The target was a YdhG-like domain-containing protein.

Target sequence: MSVIDHHLKKFSGAQLETLQHLRETILSIVPQAKETLSYGMPAFEIDGKVVAGFDGFKNHCSYFPHSGSVLEELEDFPEWCEVSKGTLKFPIGKKLPKTLVRKLISVRRRQITEKQKGRSSVKPKK

Starting nanobody, numbered sequentially along the chain: EVQLVESGGGLVQAGGSLRLSCVASGITIRNDPLAWYRQPPGNERDWVATIVDDSTLYADSVKGRFTVSRDNAKNTLYLQMNSLEPEDTATYYCWDHAAEIWGQGTLVTVSS

The predicted pose of the binder on its target:
Amino acid sequence: MSVIDHHLKKFSGAQLETLQHLRETILSIVPQAKETLSYGMPAFEIDGKVVAGFDGFKNHCSYFPHSGSVLEELEDFPEWCEVSKGTLKFPIGKKLPKTLVRKLISVRRRQITEKQKGRSSVKPKK
Amino acid sequence: EVQLVESGGGLVQAGGSLRLSCVASGITIRNDPLAWYRQPPGNERDWVATIVDDSTLYADSVKGRFTVSRDNAKNTLYLQMNSLEPEDTATYYCWDHAAEIWGQGTLVTVSS
């Protein structure tokens, strides 16, 4: 039983179905990812870096990009989503489109690759 | 410029209480997922507590004893630690998920 299976035992009904659908969507995009917990919430890790996370709350579900800039690089979120710097909230019963989840993960993975190459040190100098 | 600064650590006897603070500057923590971690001497950093919006999560070892909260007006994250045990001895760090930054840490030592 994975750590995410254990974590999700506290949910039921439509919310559990919503969360499991998102989990399955993420795994379909990055089947090589290791399921883990990050800061106490479900997460997916590739080579020691978290590429996606999620959890359920009292009245909604959330996707966590694990970066404050992933969500600002994207546009055209479903109107029922609530977007902030580090959190994409969506209602119980709504399914994030796979194309959106793929974009979120792609941006995050690109950021990880850029940080590993030291992109922040490549800037104009006099 | 962007900083998280922890304070409130110190020496306390078992059964005592401490309140840790983490003041953010250069960023607003209002909608950010925030967490406390701790690093016991000679060990890896362990997750302690998380606050996301108004929801809180706790590691099993601290449930019922620790309370995480934030004051958005003061741009500050708190950790109220009650019923402290020697095993709670660690350097405590705050983490802002959206900014991807750590604080410098504040040492808590719990004596028996």

All structures and binding outcomes described here were computed predictions, not measurements.

## Mutant 1: T50→I

T50→I seemed to diminish predicted affinity sharply against the starting design, the first baseline. The binder's threonine, in CDR2, had hydrogen-bonded to the backbone of target Y39. Isoleucine lay against Y39 but had no hydroxyl to offer, and binder W47 lost its own bond to that backbone. Nonpolar contact was apparently a poor exchange for these bonds.

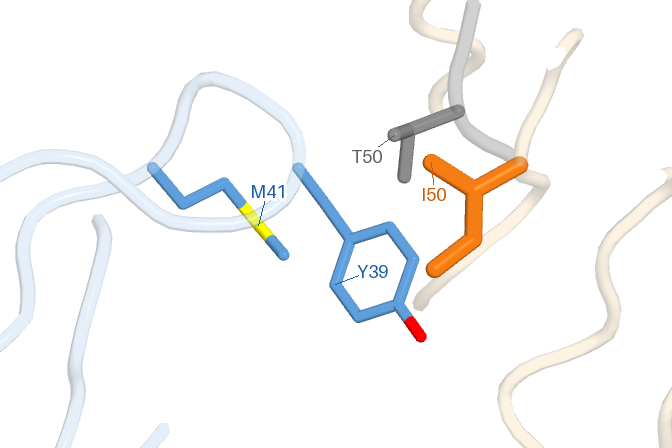
T50→I beside target Y39 and M41, with the old side chain gray, the new one orange and target residues blue. These views use one predicted model apiece and draw its polar contacts as dashes; the discussion ignores those that don't recur across predictions.

## Mutant 2: P33→S

Set against the baseline, P33→S was predicted to underperform. The CDR1 proline had rested on the aromatic rings of target Y39 and F64, whereas serine only grazed target F64 and T87. Binder T28 also lost its backbone hydrogen bond to target K85. A small polar side chain probably covered this aromatic patch too poorly.

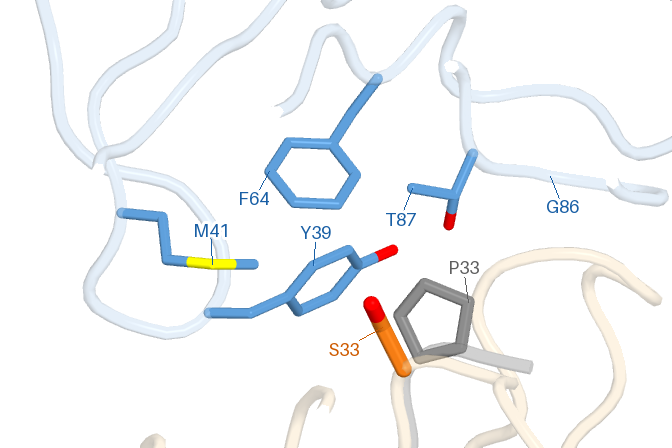
P33→S near target Y39, F64 and T87.

## Mutant 3: T50→W

Modelled binding after T50→W was greatly reduced. The mutant could not be placed reliably on the target, so there were no new contacts to read. Tryptophan removed the hydroxyl suited to the backbone of target Y39 and was probably too bulky for the space.

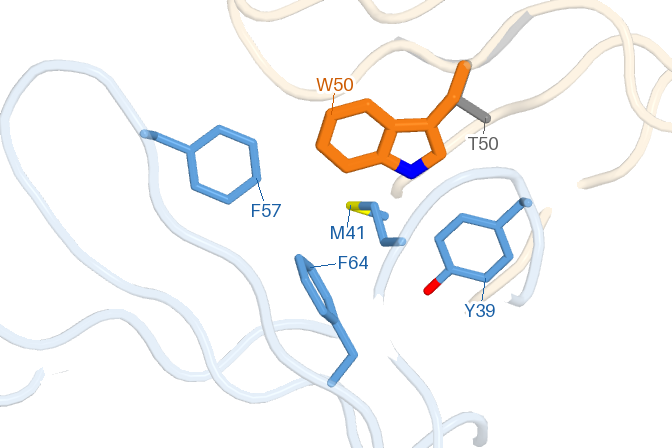
T50→W laid onto the baseline's pose, with target Y39, M41, F57 and F64.

## Mutant 4: D53→R

D53→R appeared to cut predicted affinity steeply. The CDR2 aspartate had formed a salt bridge with target K89; arginine gave this up and merely brushed target E82. The likely cost was a positive charge brought near a lysine, with little to replace the lost interaction.

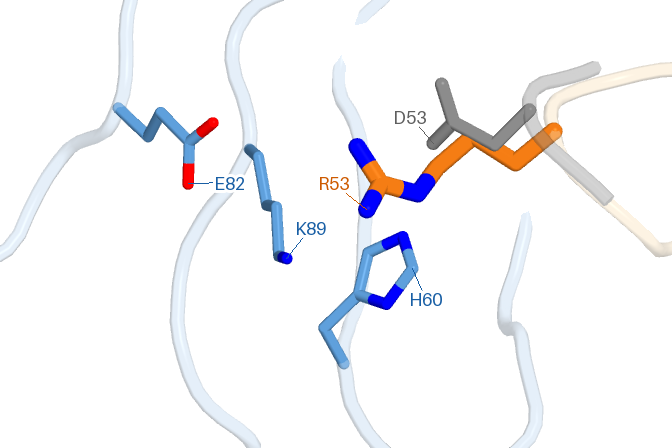
D53→R with target H60, E82 and K89.

## Mutant 5: L57→F

In predicted standing, L57→F fell far below the baseline. The CDR2 leucine had lain against target M41, while the new ring met the target's F57 instead. Binder T28 and D32 also lost their hydrogen bond and salt bridge to target K85, suggesting that the change of partner disturbed CDR1 too.

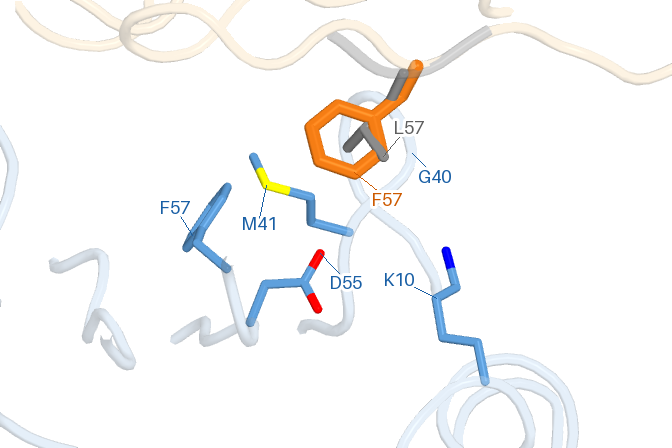
Binder L57→F beside target M41, D55 and F57.

## Mutant 6: H97→F

Binding after H97→F was computed to be weaker. Phenylalanine preserved the CDR3 histidine's packing against target Y39 and H66, but could not reproduce its hydrogen bonds to Y39 and the H66 backbone. Binder T28 lost its bond to target K85 as well. The position seemed to need a polar group in addition to bulk.

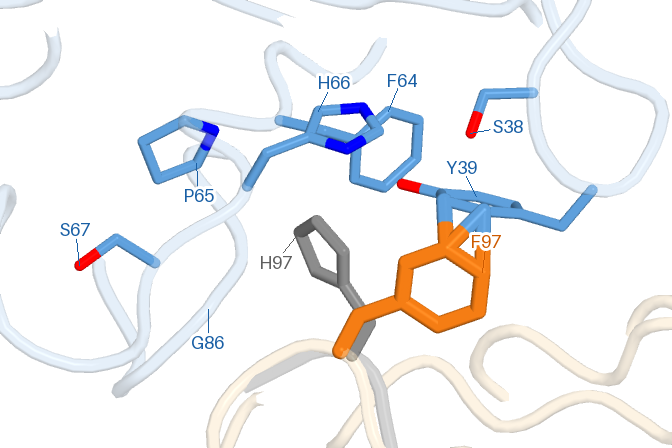
H97→F among target Y39, F64, H66 and S67.

## Mutant 7: L57→G

L57→G seemed to lower predicted affinity. With no side chain, the position left target M41 and found no lasting partner, while binder H97 lost its hydrogen bond to target Y39. Both substitutions here had given up M41, which suggested that leucine's hydrophobic contact with it was useful.

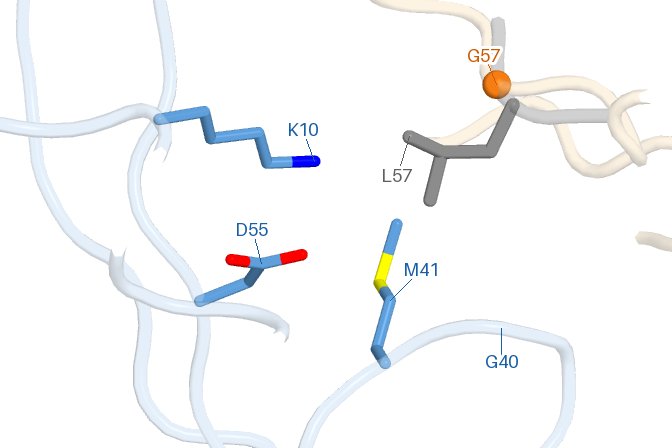
Binder L57→G near target G40 and M41.

## Mutant 8: S55→V

Compared with the baseline, S55→V was predicted to do worse. Valine touched target F57 just as the CDR2 serine had, but CDR3 lost a hydrogen bond to the backbone of target H66 and packing against target S67 and K85. The branched side chain may have nudged the binder, though the local contact did not explain the result.

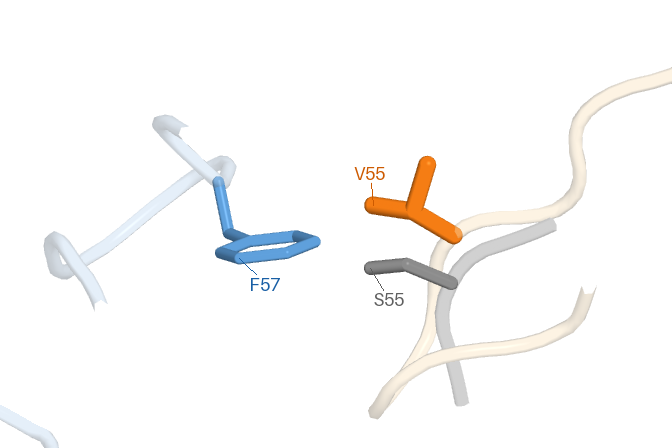
Binder S55→V against target F57.

## Mutant 9: H97→Q

Predicted binding after H97→Q improved, and this mutant became the baseline. Glutamine retained the hydrogen bond to target Y39 and the packing against target Y39 and H66, though not the bond to the H66 backbone. Together with the phenylalanine result, this pointed to the Y39 bond as the one to keep. No new contact explained the advantage over histidine.

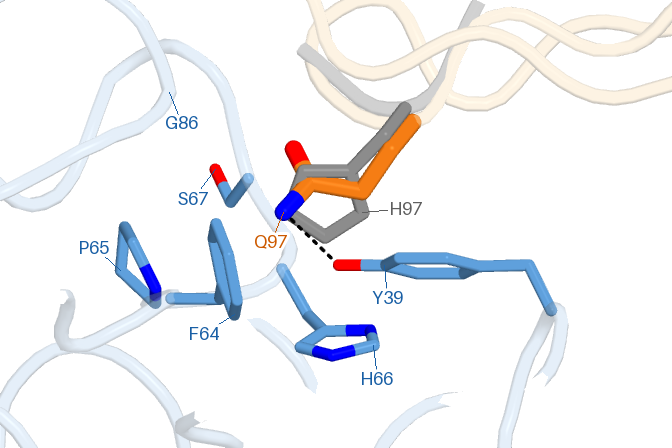
H97→Q among target Y39, H66, S67 and G86.

## Mutant 10: V52→L

V52→L appeared to diminish modelled affinity relative to the new baseline. Both side chains, in CDR2, sat against target M41, F57 and F64, and binder D54 even gained a salt bridge with target K89. The contacts gave no clear cause; the longer leucine perhaps fitted this hydrophobic patch less comfortably.

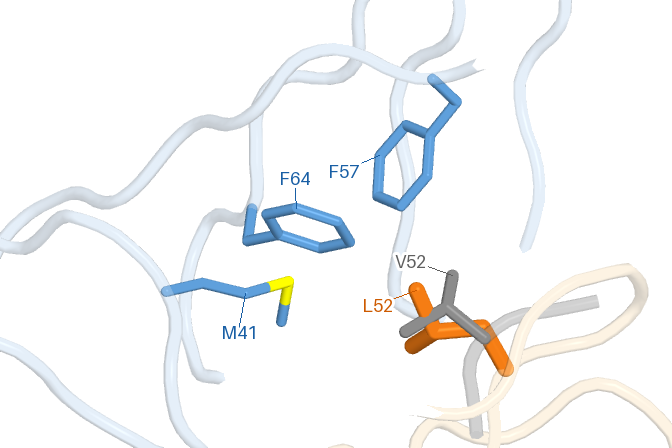
V52→L against target M41, F57 and F64.

## Mutant 11: T50→R

The predictions placed T50→R below the baseline. Arginine lay along target Y39 and M41 and formed a salt bridge with target D55, but the hydrogen bond to the Y39 backbone disappeared, and binder L57 lost touch with M41. The new charge pair apparently could not repay those losses.

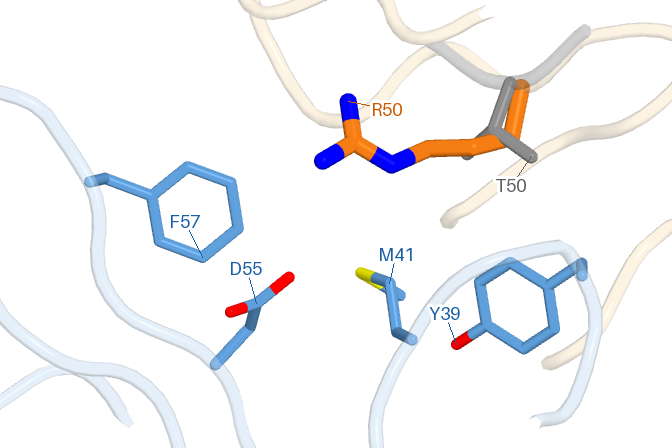
T50→R with target Y39, M41, D55 and F57.

## Mutant 12: T50→I with Q97 in place

Computed binding after T50→I, now on the Q97 baseline, was again greatly reduced. Isoleucine kept contact with target Y39 but lost the backbone hydrogen bond, and the binder shifted on the target. Binder P33 lost its packing against Y39, binder Y37 its bond to that backbone, and binder T28 its bond to target K85. The threonine hydroxyl probably helped to set the whole pose.

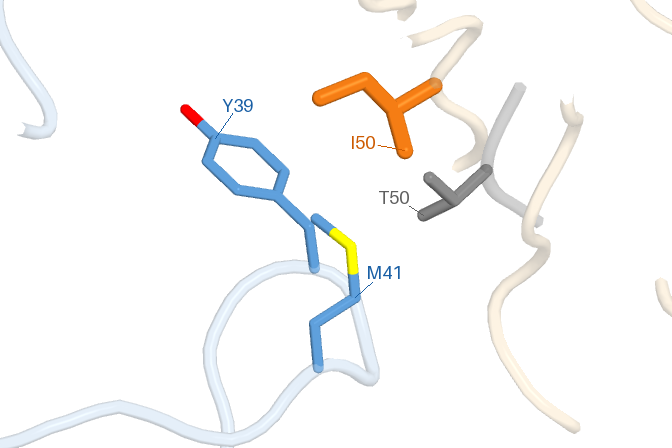
T50→I on the Q97 baseline, beside target Y39 and M41.

## Mutant 13: N31→D

N31→D seemed to leave predicted affinity intact and was not carried forward. The CDR1 asparagine had only skimmed target S84 and T87. Aspartate settled against S84 but formed no salt bridge, consistent with a peripheral position that contributed little either way.

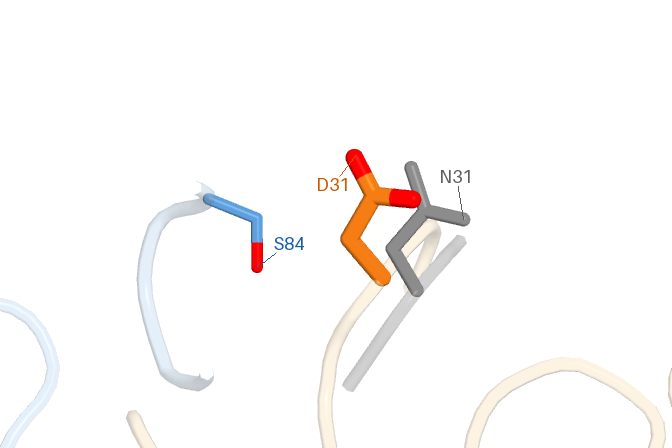
N31→D beside target S84.

## Mutant 14: T28→P

T28→P roughly matched the baseline in the predictions and was not adopted. This CDR1 position bonded to target K85 through its backbone, and proline preserved the bond. That probably explained why exchanging the side chain mattered so little.

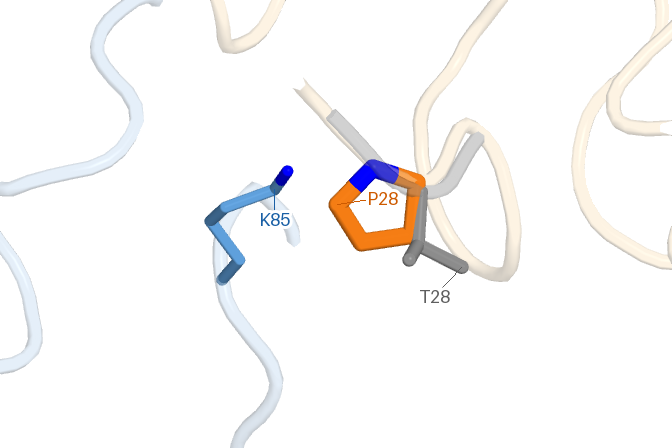
T28→P beside target K85.

## Mutant 15: S55→A

Expected binding after S55→A was essentially unchanged, so serine stayed. Alanine maintained the contact with target F57, implying that the hydroxyl was dispensable. Given the setback with valine, small size seemed more important here than polarity.

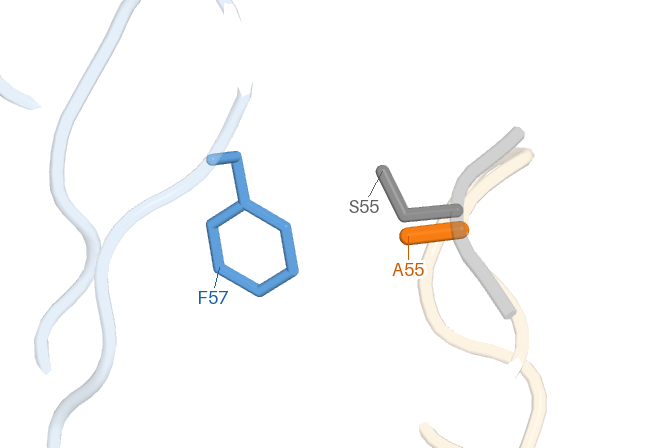
Binder S55→A against target F57.

## Mutant 16: D53→Y

D53→Y appeared to enhance predicted affinity, and it joined Q97 in the baseline. The salt bridge to target K89 was lost, but tyrosine spread across target F57, H60, S62, T87 and K89 and hydrogen-bonded to S62 and T87. Binder P33 also reached T87, and binder Q97 gained bonds to the backbones of target H66 and S67. A broad ring with a polar tip seemingly offered more than the charge pair had.

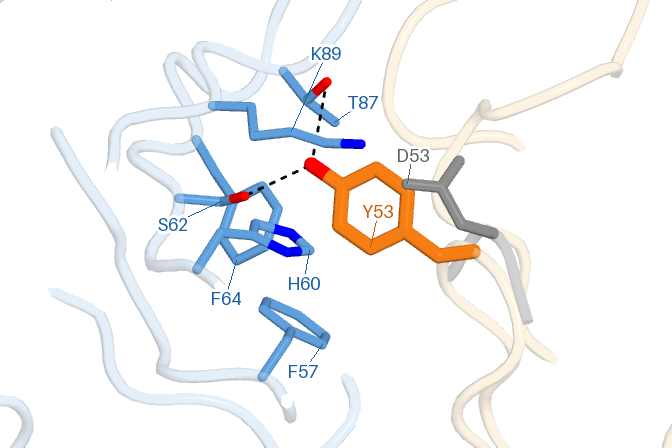
D53→Y among target F57, H60, S62, T87 and K89.

## Mutant 17: P33→L

Against that baseline, P33→L was predicted to come out ahead, and it was carried forward. Leucine kept the contacts with target Y39 and F64, though not T87, and may have filled the aromatic patch better. Elsewhere, binder T28 and D32 released target K85, and binder Y37 lost its bond to the Y39 backbone. CDR3 gained in return: binder W95 and E100 hydrogen-bonded to target Y39 and S67 respectively, and binder Q97 met target G86.

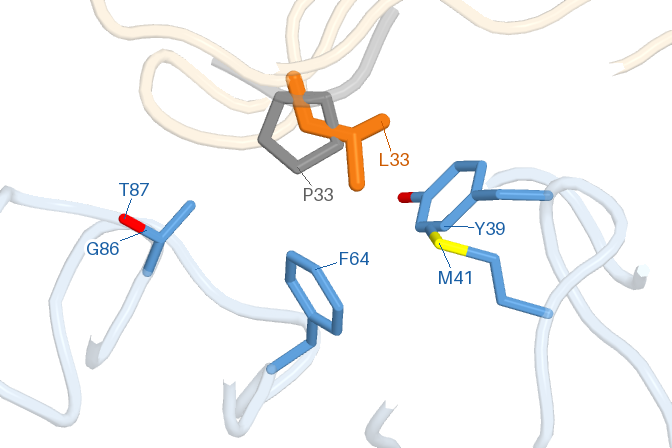
P33→L near target Y39, F64, G86 and T87.

## Mutant 18: L33→E

Predicted binding after L33→E dropped severely, and no dependable pose emerged. The leucine had rested on target Y39 and F64, so the probable cause was the cost of burying a negative charge against those rings.

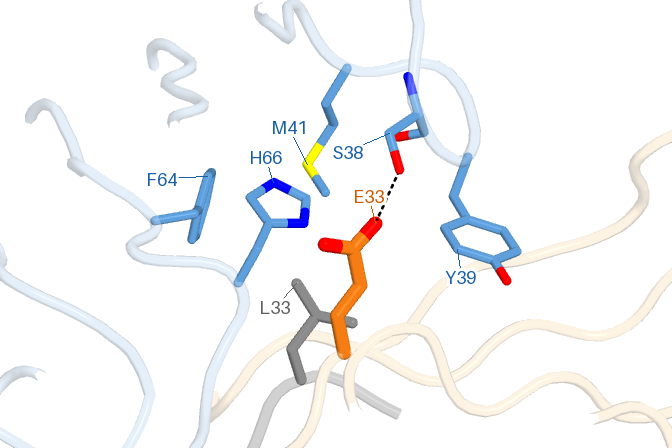
L33→E with target Y39, M41, F64 and H66.

## Mutant 19: A98→L

A98→L seemed to weaken predicted affinity and was not kept. The CDR3 alanine had lightly touched target G68, K85 and G86, and leucine pressed against them more fully. However, neighboring binder Q97 lost its packing against target H66 and its hydrogen bonds to the H66 and G86 backbones. The extra bulk probably displaced a more valuable residue.

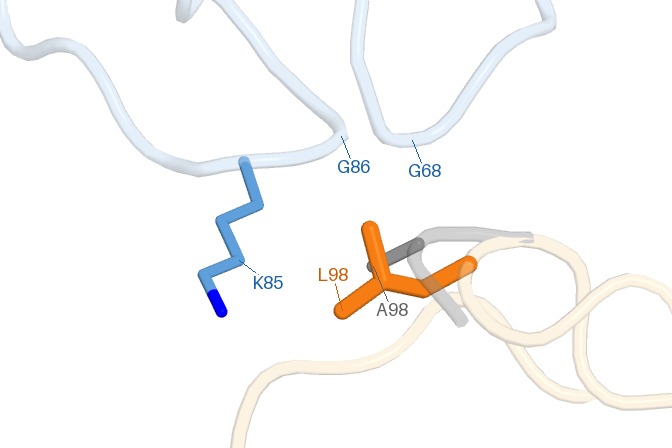
A98→L beside target G68, K85 and G86.

## The resulting design

The best design carried H97→Q + D53→Y + P33→L. It was predicted to bind far better than the starting nanobody, with a confidently modelled interface.

Final sequence: EVQLVESGGGLVQAGGSLRLSCVASGITIRNDLLAWYRQPPGNERDWVATIVYDSTLYADSVKGRFTVSRDNAKNTLYLQMNSLEPEDTATYYCWDQAAEIWGQGTLVTVSS

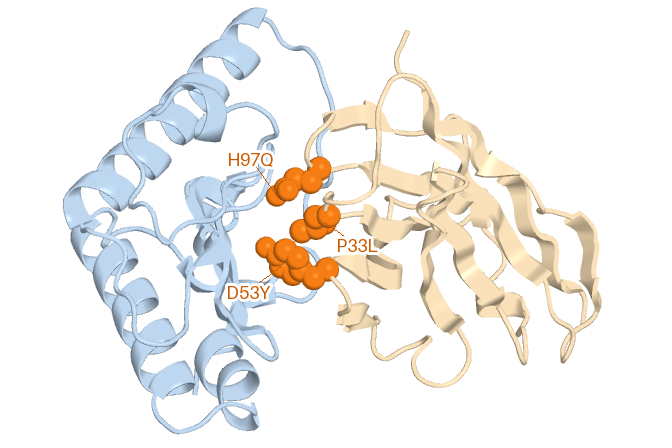
The whole final complex, with the target pale blue, the binder pale orange and the substituted side chains L33, Y53 and Q97 as orange spheres.

## What the predictions favored

The predictions favored a binder that surrounded target Y39 with both packing and hydrogen bonds. Binder L33, A35 and W47 lay against it, W95 bonded to it, and T50 held its backbone. Threonine was worth preserving there, since isoleucine, tryptophan and arginine all fared worse. Binder position 97 favored a polar side chain, with glutamine ultimately bonding to the backbones of target H66 and G86.

The target's hydrophobic patch of M41, F57 and F64 favored aliphatic side chains of particular sizes: leucine at binder positions 33 and 57, and valine at 52. Beside it, tyrosine did best at binder position 53, combining ring contact with hydrogen bonds to target S62 and T87. Binder E100 engaged target S67, G68 and K115, but was never varied.

The binder changes to avoid, by these predictions, were a small polar or acidic residue at 33, arginine at 53, leucine at 52, glycine or phenylalanine at 57, a nonpolar ring at 97, and added bulk at 55 or 98. Binder positions 28 and 31 tolerated the substitutions tried but gained nothing from them.